# Substitutions in a minibinder against Ascovirus Bro24

The target was Bro24, a protein from Ascovirus, and the sequence used may represent a single domain of it. The site was a mostly helical surface with adjoining loops, offering a mix of hydrophobic, polar and charged side chains.

Target sequence: MSLDELEFGGSVIEVLTAKLNDGIWYHAQPLVDALEYDDCNMAVDLFVAPRDRRESVLLDCYSVSNNAKSQVQVNALFTNRAGLHELTLNAASKFANDFRRYLASHFLPSHGLDPLRDFETWRRYSNADIQFKHRREGHVYVITTSKYEAENIYSIGCTIDLQDTLMNMNHCSPYDFYIKIVHSAKGYHALCETITTSLAKRRLNRNFYTLDDTCLNMILNMCESWRDQ

Starting minibinder, 76 residues: NEVEERFQKIVNFMEEIVRETKAIYRAAGGTDEEIRRELRDFHEAMARFLASFAPAEGVDEERLERALFRVIDRLL

The predicted pose of the binder on its target:
Amino acid sequence: MSLDELEFGGSVIEVLTAKLNDGIWYHAQPLVDALEYDDCNMAVDLFVAPRDRRESVLLDCYSVSNNAKSQVQVNALFTNRAGLHELTLNAASKFANDFRRYLASHFLPSHGLDPLRDFETWRRYSNADIQFKHRREGHVYVITTSKYEAENIYSIGCTIDLQDTLMNMNHCSPYDFYIKIVHSAKGYHALCETITTSLAKRRLNRNFYTLDDTCLNMILNMCESWRDQ
Amino acid sequence: NEVEERFQKIVNFMEEIVRETKAIYRAAGGTDEEIRRELRDFHEAMARFLASFAPAEGVDEERLERALFRVIDRLL
């Protein structure tokens, strides 16, 4: 794993980079921050196809030959160049324009790529994903393990690929996660935000909550009453 | 001349993007109204991204962006 420097707006951003047999993977958090997205997980879930993103635990870059004391969170998100294009394309902030210019003028040429040709290649690559983004439902989930459930601990989140999400969480757990609640909707991000906001006082840490049967029934009712906007 | 040929190449590529994306949505069952409403933001983002290549091609970025937005207005 190495450190790449990205520059735009007079600032330098350091991005951890993992080079694997199937491509180059970039730590998403610095990119998402530079593009002024509110939440890295949400931005990646919304704009980056499952094939173009991975968590750091699946990359296993630190367990092979790393003597450094560098720290990357176990579930840190990484994206490939296609996901980088998606995040950059969909960023709404005025600072995203500077990042787009940086990609075209410096980043892509530094990798030996013609910017317009790379964009054309990416566009054709992404055509299969257009239906995925605009018509495919995502999922809101409530999942747990046998040990967590015994303590009323549940994870609440949303994803476009629940099987991939379970696989990633199981990689970091001695007990398999299983589904308590799942609901599919095009507005799955908004539904998830509505649920987690209503349960903010029950939050333990990150995406884990202490939920009793009343809370679980409330989540079910929210899901069943949800209407896509 | 050469600059105008590069300019027109990028405009033609934007037209190709719009037509291909509409065809994909239509094949997936999208109506003309859904296509216009749901794809507008996507194509505006594409136009801004393509316009960012203008300095490298020796083309005026603002002129290119305006031309790309006119493609969107015409085809959507």

All structures were computer models, and the effects on binding were predicted from them rather than measured. Every substitution was in the binder, and each mutant was built from and compared with the running best.

## Phenylalanine 49 to tyrosine

Changing phenylalanine 49 to tyrosine, in helix 2, made predicted affinity rise sharply. The starting design had no reliable placement on the target. In the mutant, Tyr49 nestled among the target's His85, Thr88, Leu89, Arg100, Phe119 and Trp122 and hydrogen bonded to His85. The added hydroxyl probably gave the ring a specific anchor in this partly polar pocket. This mutant became the running best.

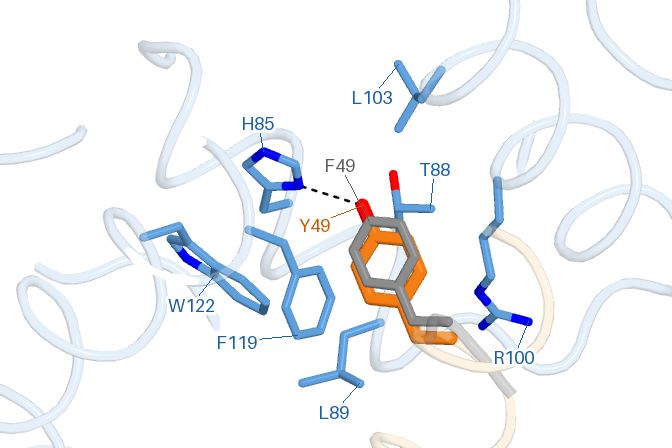
Phenylalanine 49 to tyrosine, with the old side chain gray, the new one orange, and target residues including His85, Phe119 and Trp122 blue. Dashes in these pictures mark polar contacts in a single prediction; some don't hold up in repeat predictions, and the text doesn't count them.

## Isoleucine 24 to valine, alanine 28 to glycine, glutamate 61 to lysine

Predicted affinity fell steeply with these substitutions, and the binder could no longer be placed reliably. In helix 1, Ile24 had rested against the target's Asn127 and Ile130, while Ala28 had no consistent partner. Glu61, in helix 3, had formed a salt bridge with target Arg101. Reduced packing, a helix loosened by glycine or the charge reversal could each have contributed.

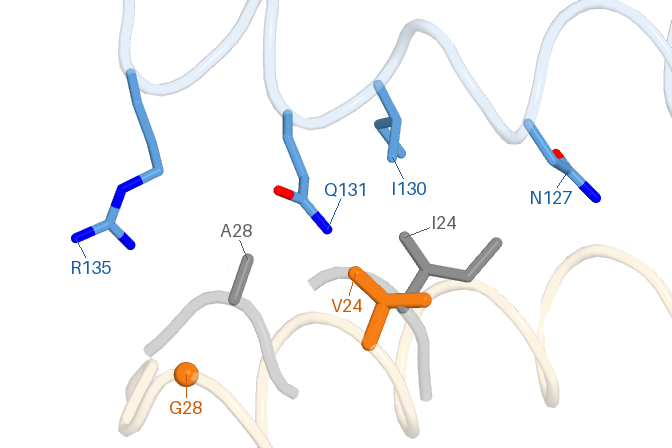
Isoleucine 24 to valine and alanine 28 to glycine, overlaid on the earlier pose near target Asn127, Ile130 and Gln131.

## Lysine 9 to arginine, tyrosine 49 to lysine

This pair brought a large fall in predicted affinity and left the binding mode uncertain. Lys9, in helix 1, had made no regular contact, so position 49 was the likelier cause. Lysine there would replace the ring and its bond to target His85 with a positive charge close to target Arg100.

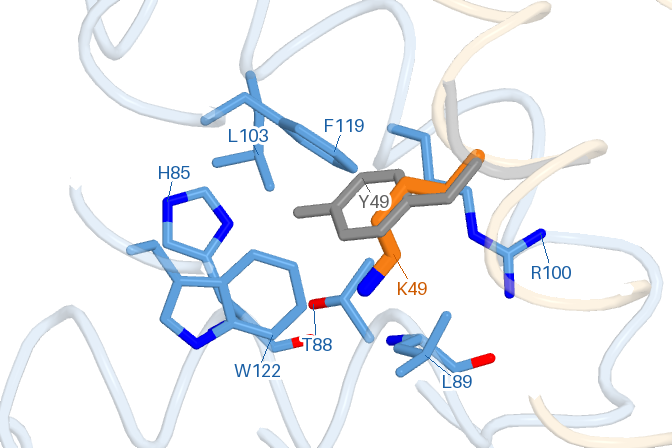
Tyrosine 49 to lysine, superimposed on the earlier pose beside target His85, Arg100 and Trp122.

## Phenylalanine 53 to tyrosine

Predicted affinity rose when phenylalanine 53, in helix 2, became tyrosine. The ring stayed against the target's Ala104, Pro115 and Phe119 but no longer met Leu108. Elsewhere, binder Glu20 gained a salt bridge to target Arg124. The new hydroxyl had no evident hydrogen bond partner, so the local contacts did not explain the gain. Tyr53 was carried forward alongside Tyr49.

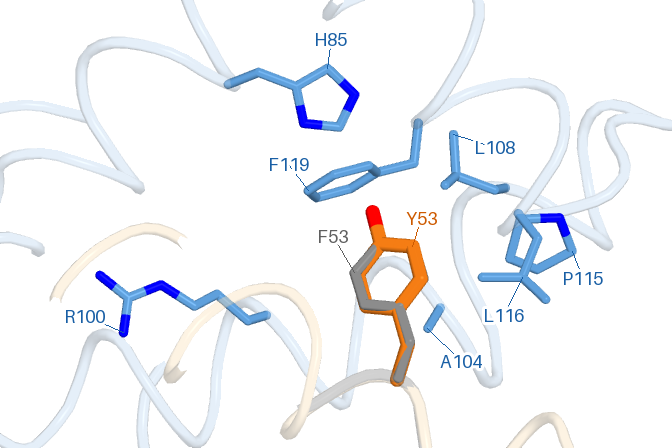
Phenylalanine 53 to tyrosine, with target Ala104, Leu108, Pro115 and Phe119.

## Phenylalanine 13 to leucine

With phenylalanine 13 changed to leucine, predicted affinity fell sharply. This helix 1 ring had lain against the target's Phe119, Glu120 and Arg123, and the mutant gave no dependable complex. In this sequence background, the smaller leucine may have filled too little of that space.

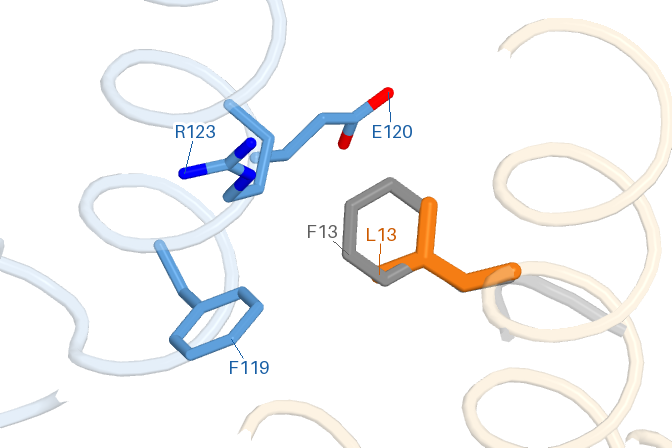
Phenylalanine 13 to leucine, laid onto the earlier pose near target Phe119, Glu120 and Arg123.

## Isoleucine 10 to methionine

Changing isoleucine 10 to methionine, in helix 1, left predicted affinity essentially level. Both side chains touched target Leu116, suggesting that a branched or a flexible hydrophobic residue could serve. The running best kept isoleucine.

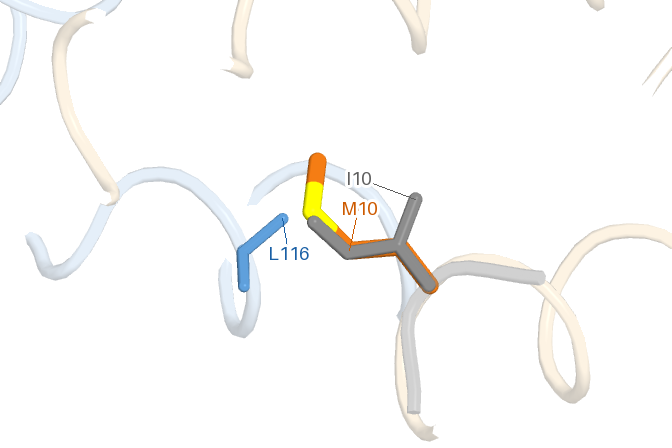
Isoleucine 10 to methionine beside target Leu116.

## Arginine 48 to tyrosine

Predicted affinity fell a long way on changing arginine 48 to tyrosine. Neither side chain at this helix 2 position engaged the target consistently, so the contacts offered no explanation. An effect on the binder's own helix or overall charge was possible.

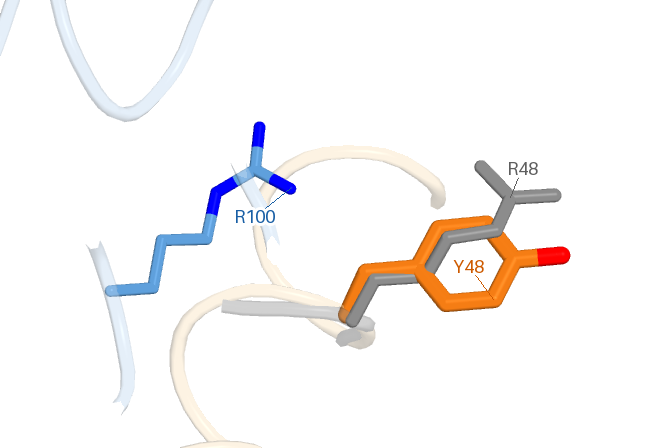
Arginine 48 to tyrosine, shown with target Arg100.

## Tyrosine 53 to leucine

A steep fall in predicted affinity followed the substitution of tyrosine 53 to leucine. Leucine still reached the target's Ala104 and Phe119 but traded Pro115 for Leu116, and binder Ala56 lost touch with target Ala104. Binder Ile17 gained packing against target Arg123, and binder Thr21 a hydrogen bond to it, without making up the difference. Both phenylalanine and tyrosine had reached target Pro115, so a broad, flat ring probably suited this patch better.

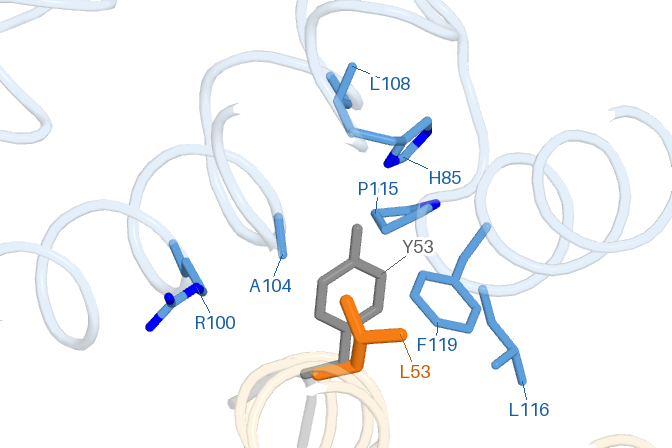
Tyrosine 53 to leucine among target Ala104, Pro115, Leu116 and Phe119.

## Leucine 50 to phenylalanine

Predicted affinity fell heavily when leucine 50, in helix 2, became phenylalanine. Leucine had sat against target Phe119, whereas the mutant had no trustworthy placement. The binder's Met46, Tyr49 and Tyr53 already crowded around that same target residue, perhaps leaving no room for another rigid ring.

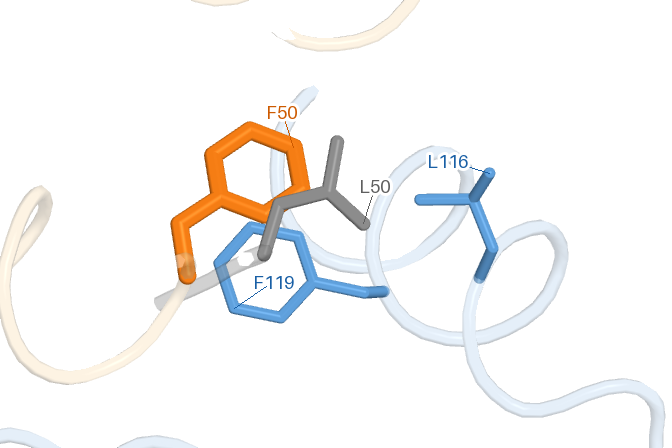
Leucine 50 to phenylalanine near target Leu116 and Phe119.

## Glutamate 20 to aspartate, tyrosine 25 to threonine, glutamate 38 to isoleucine

Together these substitutions made predicted affinity fall sharply, with no convincing complex. In helix 1, Glu20 had formed a salt bridge with target Arg124 and a hydrogen bond with target Asn127. Binder Tyr25 had covered the target's Ile130, His134 and Arg135, hydrogen bonding to His134, and Glu38 in helix 2 had paired with target Arg135. Shorter or uncharged replacements plausibly gave up these interactions, though their separate costs were unknown.

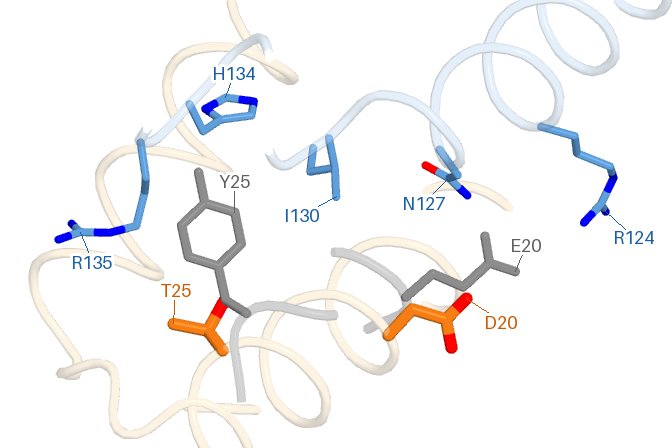
Tyrosine 25 to threonine and glutamate 20 to aspartate, overlaid on the earlier pose with target Arg124, Asn127, Ile130 and His134.

## Tyrosine 49 to glutamine

Changing tyrosine 49 to glutamine caused a large fall in predicted affinity. Glutamine still touched the target's Leu89, Arg100 and Phe119, but lost Thr88, Trp122 and the hydrogen bond to His85. Binder Tyr25 also came away from target Ile130, while binder Ile17 gained contact with target Arg123. Alongside the phenylalanine result, this suggested that the pocket favored a ring and a polar tip together.

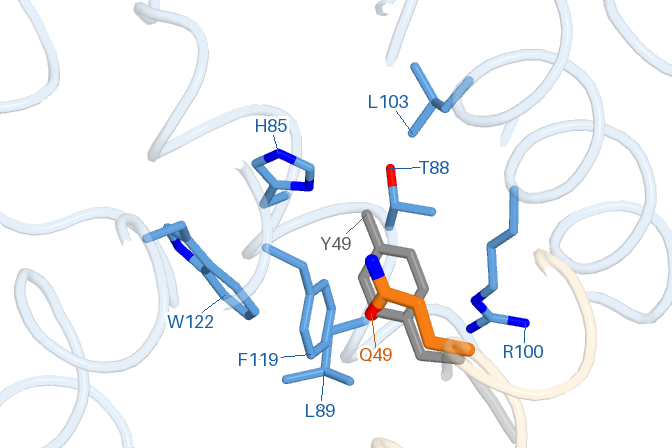
Tyrosine 49 to glutamine among target His85, Thr88, Leu89 and Trp122.

## Glutamate 16 to aspartate, isoleucine 17 to valine, leucine 39 to alanine

Predicted affinity fell steeply when these side chains were all shortened, and the binder's position became uncertain. In helix 1, Glu16 had formed a salt bridge with target Arg124, and Ile17 had grazed the target's Phe119 and Arg123. Leu39, in helix 2, had only brushed target His134. Aspartate keeps the charge but has less reach and favors helices less, which may have mattered, as might lost packing within the binder.

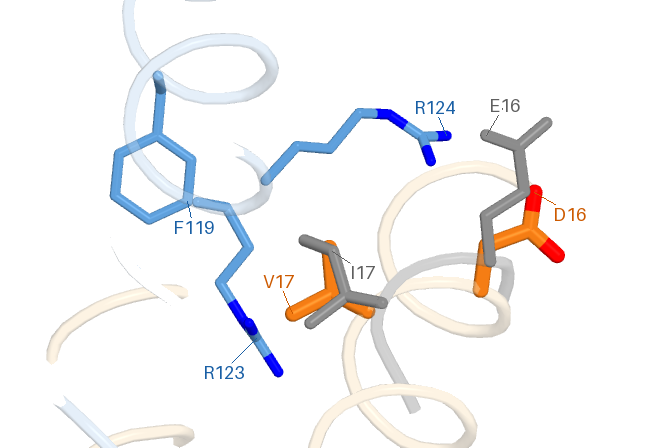
Isoleucine 17 to valine and glutamate 16 to aspartate, with target Phe119, Arg123 and Arg124.

## Isoleucine 17 to aspartate, glutamate 20 to tyrosine, glutamate 61 to tryptophan

This mutant's predicted affinity fell far below that of the running best, and no clear binding mode emerged. It removed the glutamates that had paired with the target's Arg124 and Arg101, and put a charge where binder Ile17 had lightly met target Phe119. Any of these changes could have been costly.

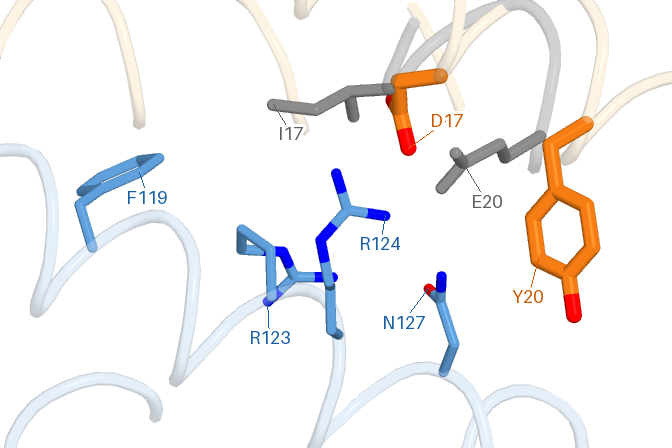
Glutamate 20 to tyrosine and isoleucine 17 to aspartate, superimposed on the earlier pose near target Phe119, Arg123 and Arg124.

## Phenylalanine 13 to lysine, glutamate 61 to tryptophan

With this pair, predicted affinity fell sharply and the modelled complex was unreliable. Lysine replaced a ring beside the target's Phe119 and Arg123, where a positive charge was probably unwelcome despite nearby target Glu120. Tryptophan could not supply the salt bridge to target Arg101. The two effects could not be separated.

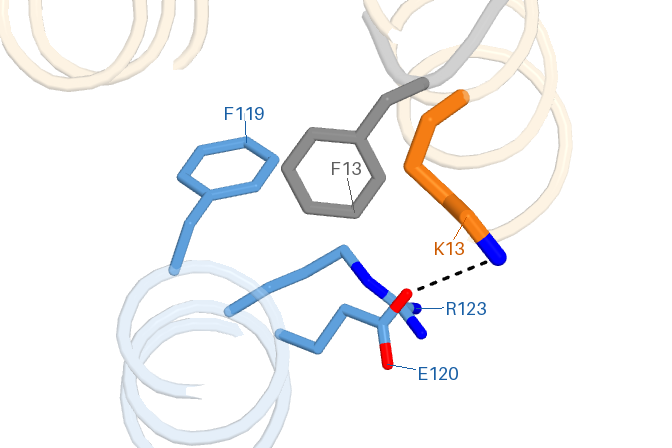
Phenylalanine 13 to lysine beside target Phe119, Glu120 and Arg123.

## Isoleucine 10 to methionine, phenylalanine 13 to leucine

Predicted affinity rose when these helix 1 substitutions were combined. Met10 kept the contact with target Leu116, while Leu13 retained the target's Phe119 and Glu120 but gave up Arg123. Binder Ile17 now settled against the target's Phe119 and Arg123.

Separately, methionine had been neutral and leucine strongly unfavorable, so the benefit depended on the pairing. Flexible methionine may have let the helix seat differently around the smaller leucine. Both substitutions joined the running best.

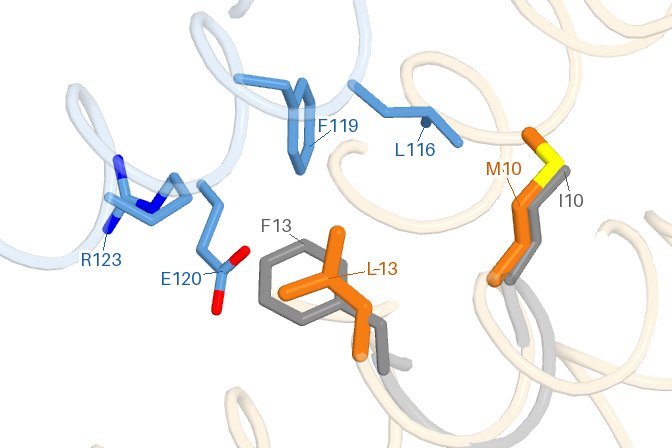
Phenylalanine 13 to leucine and isoleucine 10 to methionine, with target Leu116, Phe119, Glu120 and Arg123.

## Methionine 46 to tyrosine, tyrosine 49 to histidine

These helix 2 substitutions produced a large fall in predicted affinity, leaving no dependable placement. Met46 had fitted among the target's Leu89, Phe119, Trp122 and Arg123, where a rigid tyrosine may have been too bulky. Histidine at binder position 49, although aromatic and polar, may have been too short to reach target His85. Neither was tested alone.

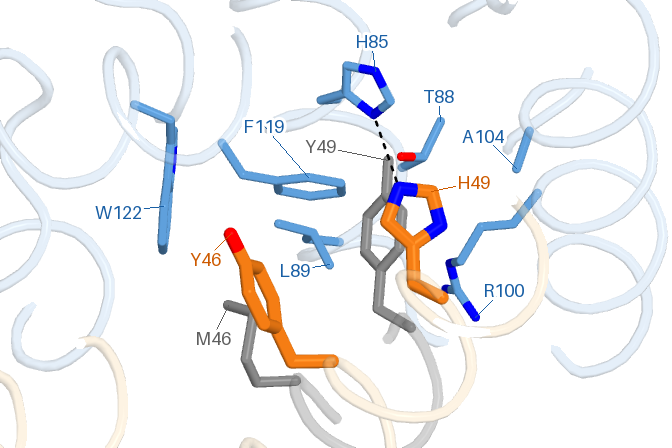
Tyrosine 49 to histidine and methionine 46 to tyrosine among target His85, Leu89, Phe119 and Trp122.

## Alanine 28 to glutamate, glycine 30 to phenylalanine, alanine 45 to methionine

Predicted affinity rose with these substitutions, and all were kept. In the loop after helix 1, Phe30 lay against target Arg136, where glycine had made no regular contact. Binder position 28 went from brushing the target's Gln131 and Arg135 to brushing its Gln131 and Tyr188. Met45, in helix 2, kept a light touch on target Leu89 and added one on target Asn90. Meanwhile, binder Thr21 lost its packing with target Ile130, and binder Tyr25 with target Arg135. Aromatic rings sit well against arginine, making Phe30 a plausible contributor, but no mutant isolated it.

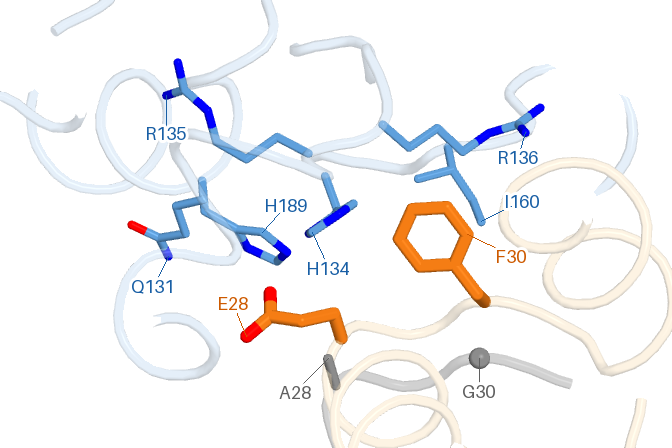
Alanine 28 to glutamate and glycine 30 to phenylalanine near target Gln131, Arg135 and Arg136.

## The resulting design

The best design overall combined Met10, Leu13, Glu28, Phe30, Met45, Tyr49 and Tyr53. Its predicted affinity was far above that of the start, and its interface was modelled with confidence.

Final sequence: NEVEERFQKMVNLMEEIVRETKAIYRAEGFTDEEIRRELRDFHEMMARYLASYAPAEGVDEERLERALFRVIDRLL

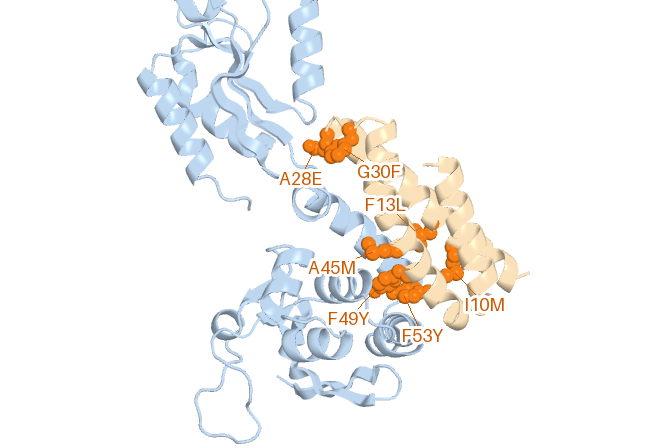
The whole final complex, with the target pale blue, the binder pale orange and side chains that differ from the start as orange spheres.

## What Bro24 wanted from a binder

The predictions favored a hydrophobic cluster around target Phe119. Its best-supported member was tyrosine at binder position 49, with the ring in the pocket and a hydrogen bond to target His85. Around it, the favored binder had an aromatic residue at 53, preferably tyrosine, leucine at 50 and methionine at 46. Helix 1 contributed Ile17 and Leu13, the latter favored only together with Met10 against target Leu116.

Around that cluster, the favored designs paired binder Glu16 and Glu20 with target Arg124, binder Glu61 with target Arg101, and finally binder Glu34 and Phe30 with target Arg136. Binder Ile24 and Tyr25 covered the area around target Ile130. Evidence for these outer positions was less direct, since none was changed alone.

The predictions argued against replacing the binder's Tyr49, losing the ring at 53, or adding one at 48 or 50. They also disfavored combinations that put charges at 13 or 17, or that shortened or removed the glutamates facing the target's arginines.